# Mutating a nanobody against an ABM domain-containing protein

Target, an ABM domain-containing protein from the Terrabacteria group: MYARITVLEWKMGQKHEGMEEMLQLLRDRIVPTAKLQQGFKGFLGLLDRREGKAMAITLWEMETDLQASEVSGYYRAQLAELVPLSDLYTTPPYREVYEVIVQE

Starting binder, a 117-residue nanobody (VHH): EVQLVESGGGLVQPGGSLRLSCVGSGRIESIFSMGWYRQAPGQEPEFLARIYSLGSKIYADSVKGRFTISRDLAKSTVYLQMDYLKPEDTAVYYCNARLRGSFEDAWGQGTQVTVSS

Modelled complex:
Amino acid sequence: MYARITVLEWKMGQKHEGMEEMLQLLRDRIVPTAKLQQGFKGFLGLLDRREGKAMAITLWEMETDLQASEVSGYYRAQLAELVPLSDLYTTPPYREVYEVIVQE
Amino acid sequence: EVQLVESGGGLVQPGGSLRLSCVGSGRIESIFSMGWYRQAPGQEPEFLARIYSLGSKIYADSVKGRFTISRDLAKSTVYLQMDYLKPEDTAVYYCNARLRGSFEDAWGQGTQVTVSS
């Protein structure tokens, strides 16, 4: 099982701005589309309010499923959903990939 | 497609006020947020304010407390109320829309604001 982490860092004076906008985007567009992808196994949205950092974690059955989600243009389309909120970020969203070694 | 048309620019004295309007047309349902930018000759464009679909607002520090963004959803119009204007606020002001699920923005043609005695 593999995880892709998309990391967002908020501007200091805007940590609470756009939270409702982000939650609606996740609920209405990002999560429903992710559920349709081959090998999709779960989604976690994480928030550190103190540091202004958020992570969207998608779980994939196989590494090849994660890779296919990128080659197909699915991941690029999900990043496009985040662009309208880009004034709130200190940096562009960035991607990390990990093998899941433990899940309970 | 989305089209944006700004209005309300002009000449104003220091300390004065002006309200800019931006009317959106076309596929306005695709708009996620609308904002204002300005550019003076020989300078980089400057972000001023943005209002998001659920009503959240952000402001640049340089205009916070003097400028107010607002909207009329029924008219597909966004406003920038500018108070206590200074000569440094002289610029072309642009309306911007960010579109759902897109890397591309829509831009207006700009409206000139001149602050001088």

Numbering is sequential along each chain, with no antibody scheme. The site spans helical target residues around E21, A80 and D87, along with loop residues such as P84 and L85. The nanobody reaches it with all three CDRs, its binding loops.

All structures and effects on binding here come from computation, and none from experiment. Each candidate is built on, and compared with, the best design so far, called the parent sequence.

## 1. G101W

The first mutation evaluated is G101W, and the result is a looser predicted binder than the parent sequence. This CDR3 glycine only grazes target R29, A80 and E81. With tryptophan, the complex cannot be modelled reliably, perhaps because the loop needs glycine's small size or flexibility. G101 stays.

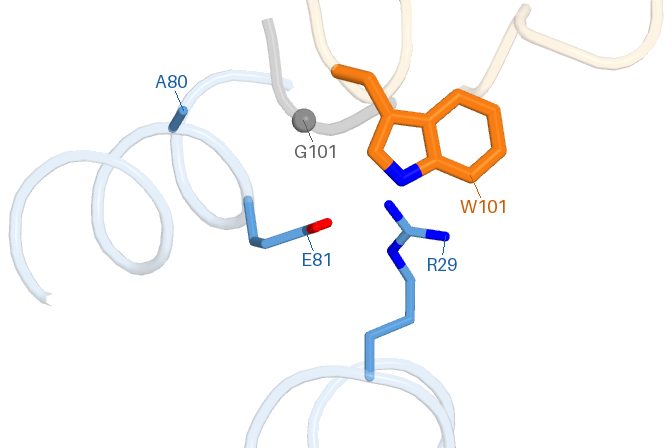
G101W overlaid on the parent's pose near target R29, A80 and E81, with the old side chain gray, the new one orange and target residues blue. Here and below, any dashes link polar atoms that lie close in one sampled model; the text counts only contacts that most of the models share.

## 2. I28T, Y52L, S56T

When I28T, Y52L and S56T are made together, predicted affinity climbs. In CDR2, L52 keeps the tyrosine's packing against target E21 and L85 but loses L88. T56 hydrogen-bonds to E21, including through its backbone, where serine only packed. CDR1 position 28 has no lasting contact either way.

Elsewhere, binder F32 gains packing on E21, S53 and G55 lose their hydrogen bonds to it, and I58 leaves target D87. No single mutation can be credited, and all three are carried forward.

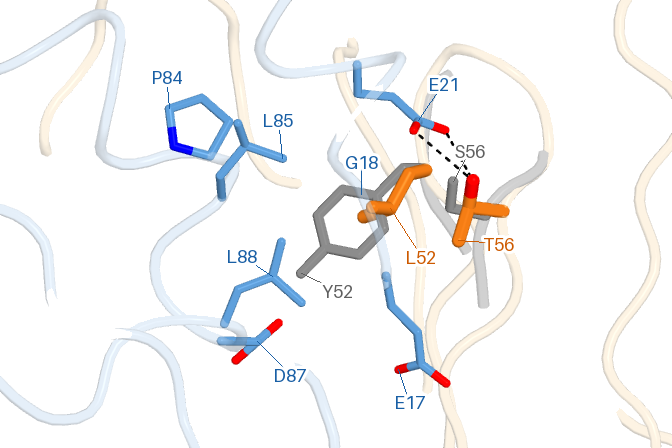
Y52L and S56T beside target E21, L85, L88 and their neighbours.

## 3. L99I

If the binder acquires L99I, the complex is expected to be about as stable as before. Both isomers only brush target P84, so branching at this CDR3 position appears to matter little. The parent sequence keeps leucine.

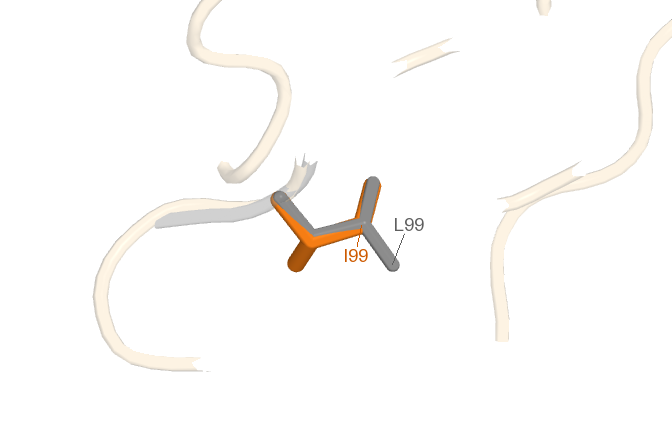
L99I, with no target residue close enough to draw.

## 4. R50Y

Next is R50Y, which gives a far looser predicted binder. In the parent sequence, this CDR2 arginine forms a salt bridge with target D87. Tyrosine cannot supply the positive charge, which plausibly explains why no dependable pose emerges. R50 is retained.

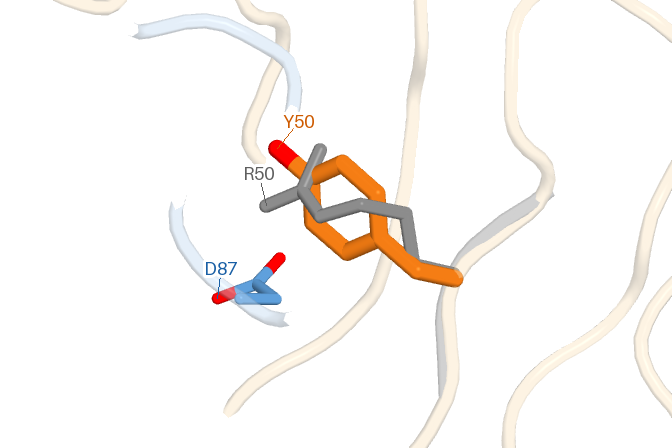
R50Y overlaid on the parent's pose beside target D87.

## 5. F32W, R50W, F103I

With F32W, R50W and F103I, computed affinity drops sharply. In the parent sequence, F32 in CDR1 packs against target E21, P84 and L85, while F103 in CDR3 lies against R76, L79, A80 and V83. This candidate reshapes both contacts and removes R50's charge. Its pose is uncertain, the causes cannot be separated, and it is dropped.

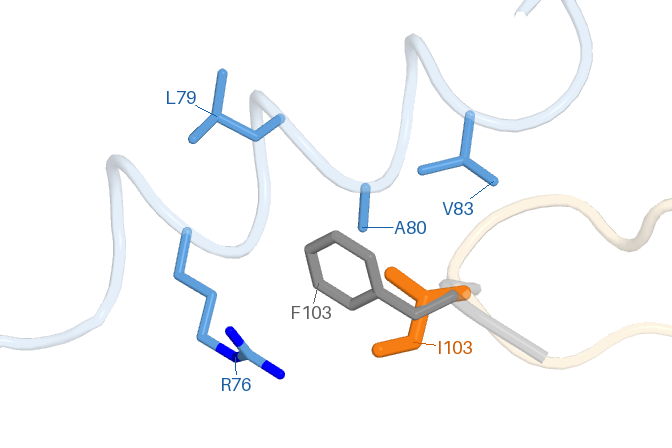
F103I overlaid on the parent's pose near target R76, L79, A80 and V83.

## 6. L52F, G55D, S102Y

Assuming the binder takes L52F, G55D and S102Y, the modelled complex is much less stable. Binder L52 packs against target E21 and L85, G55 skims E21, and S102 in CDR3 skims A80 and V83. Aspartate might repel E21, or the new rings might crowd the interface, but there is no reliable pose to check. None is kept.

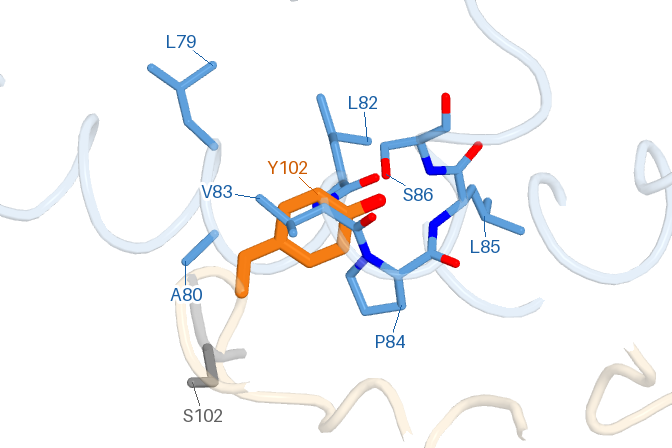
S102Y overlaid on the parent's pose along target residues from L79 to S86.

## 7. L54F, R98W, L99F

This candidate combines L54F, R98W and L99F, and is predicted to bind far more loosely. L54 in CDR2 packs against target E20, E21 and Q24, with a backbone hydrogen bond to E21. R98 in CDR3 rests on P84, hydrogen-bonds to S86 and pairs with D87, while L99 is peripheral. Losing that charge pair is one possible cause, though the candidate cannot be placed with confidence. It is set aside.

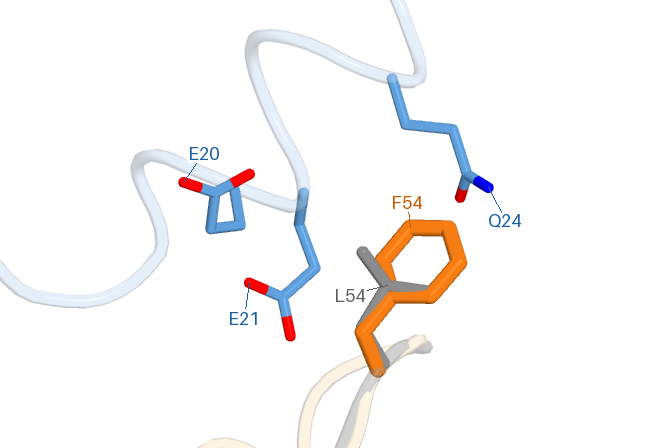
L54F overlaid on the parent's pose beside target E20, E21 and Q24.

## 8. F32I, G55R, R98Q

Once F32I, G55R and R98Q are made, predicted affinity falls steeply. Isoleucine removes the ring against target P84 and L85, arginine adds bulk near E21, and glutamine cannot form a salt bridge with D87. Any of these could contribute, and the binding geometry is unresolved. The parent sequence stands.

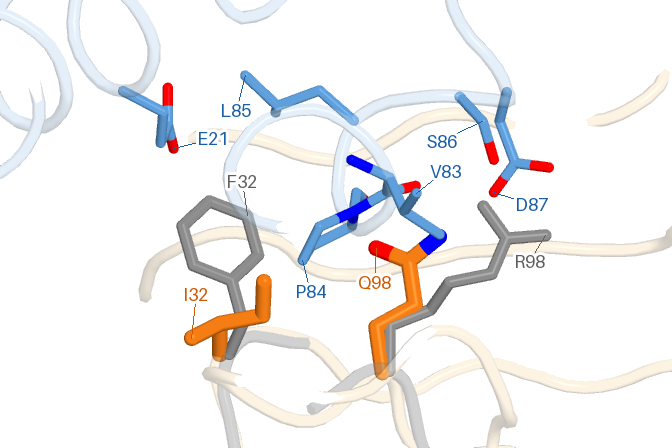
R98Q and F32I overlaid on the parent's pose near target E21 and V83 through D87.

## 9. R100Y

Given R100Y, the complex is expected to be much more stable. The CDR3 arginine makes only glancing contact with target R29 and P84, whereas tyrosine packs against L25 and R29. Binder S53 also gains a hydrogen bond to target Q24. The ring probably suits the leucine and the arginine's hydrocarbon stem, and the swap removes a positive charge near R29. Y100 joins the parent sequence.

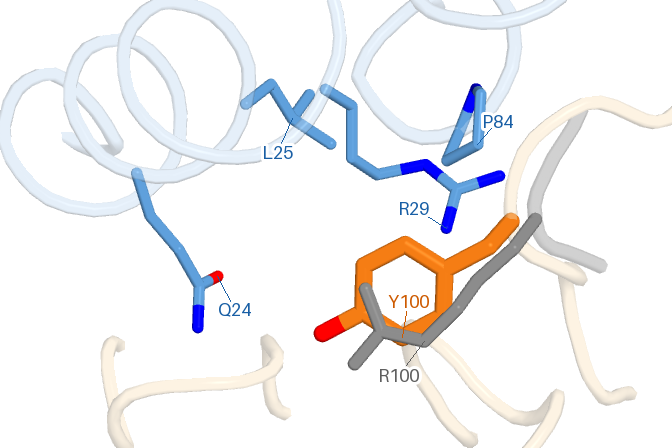
R100Y beside target Q24, L25, R29 and P84.

## 10. Y100L

Here the mutation is Y100L, and the predicted binding is looser than that of the parent sequence. Leucine still packs against target R29 but loses L25. Hydrophobicity alone seems insufficient without the reach to cover both. Tyrosine stays.

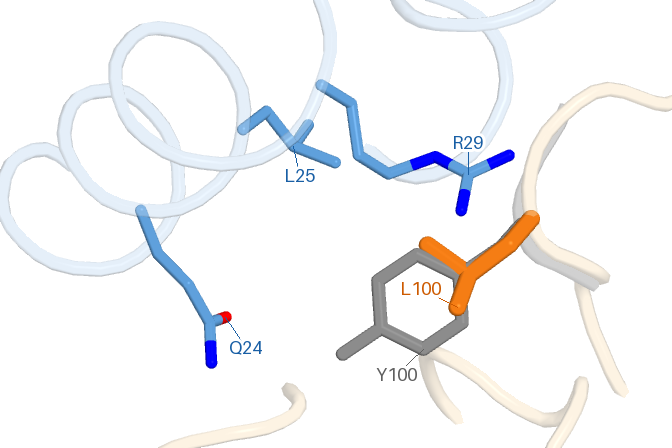
Y100L beside target Q24, L25 and R29.

## 11. F32V, G101S, F103Y

When F32V, G101S and F103Y are introduced, modelled affinity plunges. Valine shortens a side chain that now packs against target L25 as well as E21, P84 and L85. Serine replaces the glycine near R29, and tyrosine adds a hydroxyl to the ring beside L79 and V83. No trustworthy pose apportions the loss, and all three are discarded.

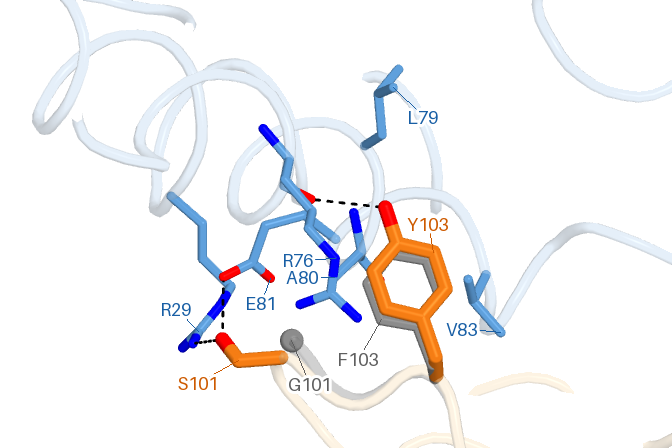
F103Y and G101S near target R29, R76, L79, A80, E81 and V83.

## 12. Y100A

Should the binder acquire Y100A, the predicted complex is far less stable. Alanine gives up the packing on target L25 and R29, and only grazes R29 and E81. The order of tyrosine, then leucine, then alanine suggests that covering this patch is what counts. Y100 remains.

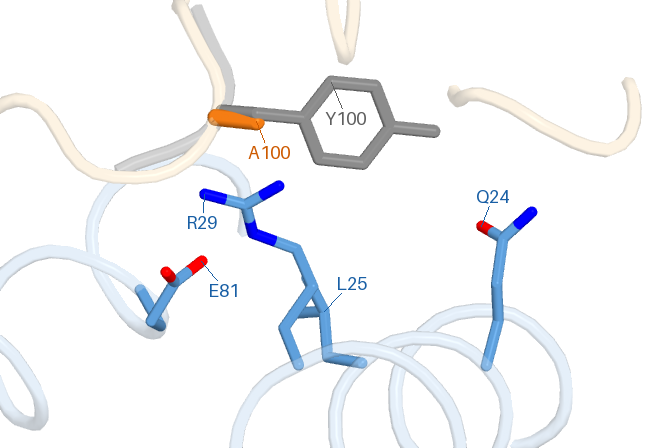
Y100A beside target Q24, L25, R29 and E81.

## 13. S33G

Under evaluation is S33G, which yields a tighter predicted binder. The CDR1 serine brushes target P84, and glycine has no persistent contact. The gains appear elsewhere: binder R98 adds hydrogen bonds to the backbone of target V83 and P84, and framework F47 packs against D87. Removing the side chain may let these neighbours settle closer. G33 is carried forward.

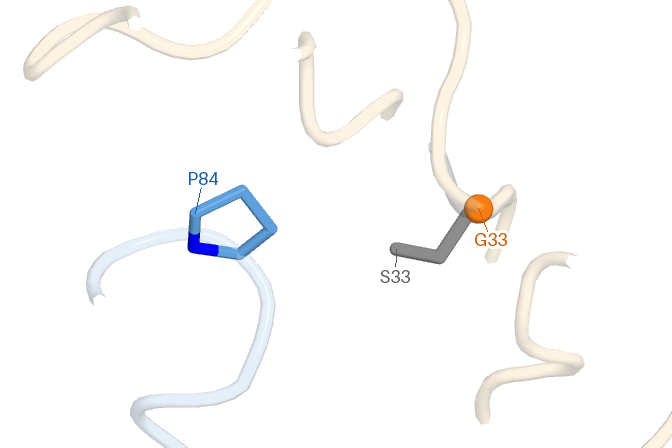
S33G beside target P84.

## 14. G101S

With G101S alone, computed affinity slips. Serine forms hydrogen bonds to target R29 and E81, which glycine hardly reaches, so the contacts do not explain the loss. As with tryptophan, a side chain here may disturb the loop's preferred shape. G101 is kept.

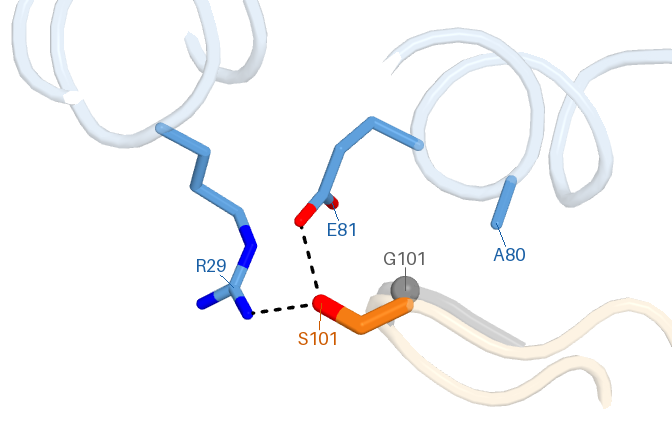
G101S beside target R29, A80 and E81.

## 15. F32I, T56H, Y59S

If the binder takes F32I, T56H and Y59S, the complex is predicted to be much less stable. I32 keeps target P84 and L85 but loses E21 and L25. H56 hydrogen-bonds to E17 and packs against E17 and G18, but retains only the backbone bond to E21. CDR2 position 59 stays out of steady contact.

Binder G101 gains a backbone bond to E81, while the F47–D87, S53–Q24 and R98–V83 contacts disappear. These scattered losses may outweigh the gains, and the candidate is dropped.

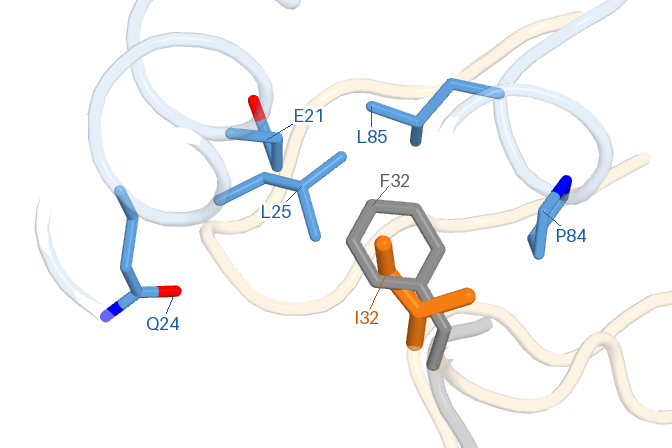
F32I among target E21, Q24, L25, P84 and L85.

## 16. T56S, G101S, S102T

The combination of T56S, G101S and S102T gives a far looser predicted binder. S56 keeps the bonds to target E21 and adds one to the G18 backbone. S101 again bonds to R29 and E81, and T102, like serine, only skims A80 and V83. Binder I58 gains packing on D87, while F103 loses L79. G101S is unfavorable alone, but the contacts do not account for so large a drop. The parent sequence is unchanged.

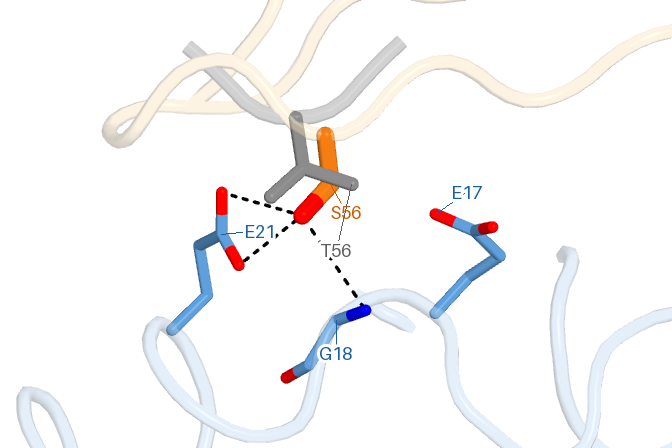
T56S beside target E17, G18 and E21.

## 17. L54Y, Y100K, S102R

When L54Y, Y100K and S102R are made, expected affinity falls heavily. Tyrosine enlarges the residue against target E20, E21 and Q24, and arginine adds bulk and charge near A80 and V83. Lysine removes the ring from L25 and returns a positive charge near R29. That fits the earlier results at position 100, but it is not isolated here and the pose is uncertain. None is adopted.

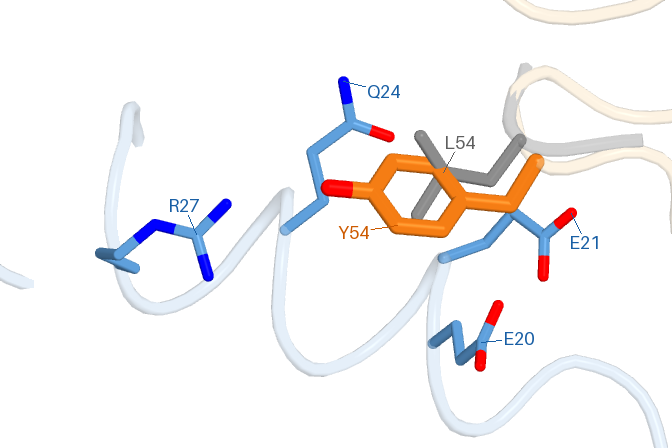
L54Y beside target E20, E21, Q24 and R27.

## 18. L54N

Assuming the binder acquires L54N, the computed complex is far less stable, and no convincing pose is found. Asparagine is close to leucine in size but polar. Although target E20, E21 and Q24 have polar tips, leucine probably packs on their hydrocarbon portions, which an amide would suit poorly. L54 stays.

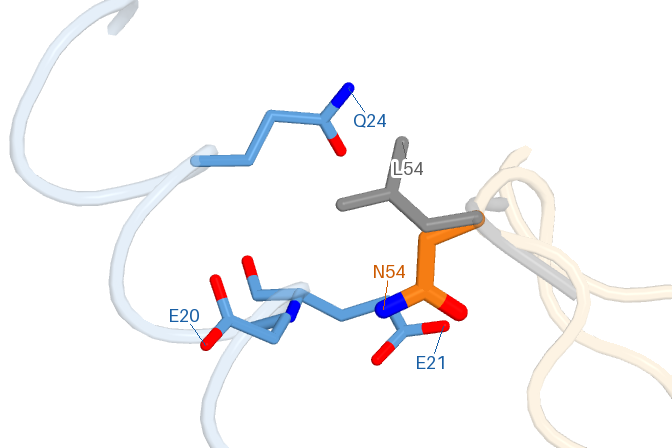
L54N overlaid on the parent's pose beside target E20, E21 and Q24.

## 19. F32L

The mutation evaluated is F32L, and the resulting binder is predicted to be far looser. Phenylalanine spans target E21, L25, P84 and L85, joining two stretches of the site. Leucine is also hydrophobic but leaves the pose in doubt, suggesting that the ring's size and flat shape matter. F32 is retained.

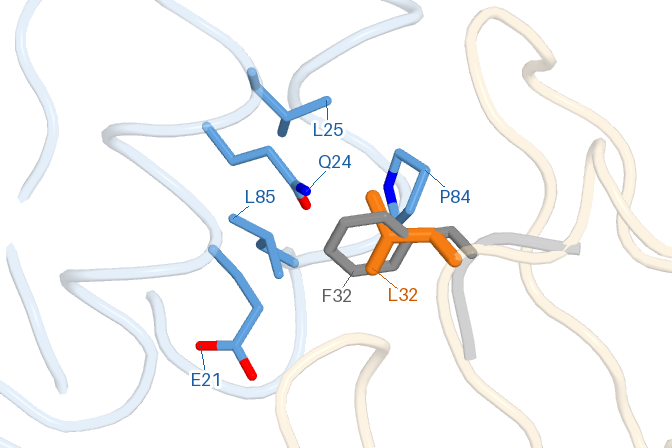
F32L among target E21, Q24, L25, P84 and L85.

## The best design

The best design carries I28T, S33G, Y52L, S56T and R100Y. It is predicted to bind far better than the starting nanobody, with a confidently modelled interface.

Final sequence: EVQLVESGGGLVQPGGSLRLSCVGSGRTESIFGMGWYRQAPGQEPEFLARILSLGTKIYADSVKGRFTISRDLAKSTVYLQMDYLKPEDTAVYYCNARLYGSFEDAWGQGTQVTVSS

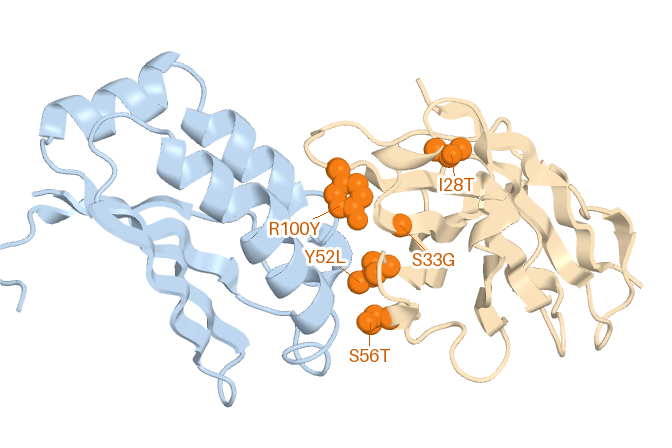
The final complex, with the target pale blue, the binder pale orange and side chains that differ from the start as orange spheres.

## What this target wants from a binder

The predictions favor aromatic rings at binder F32, against target E21, L25, P84 and L85, and at Y100, across L25 and R29. They also favor hydrophobic L54 against E20, E21 and Q24, and positively charged R50 paired with D87.

R98 bonds to the target's V83–D87 stretch, F103 covers R76, L79, A80 and V83, and T56 hydrogen-bonds to E21. These belong to the favored interface too, though none is changed in isolation.

Glycine is preferred at binder positions 33 and 101, while position 99 accepts leucine or isoleucine. The predictions argue against shrinking the rings at 32 and 100, making 54 polar, or removing the charge at 50. They also warn against counting on extra hydrogen bonds, since serine at 101 adds them and still lowers computed affinity.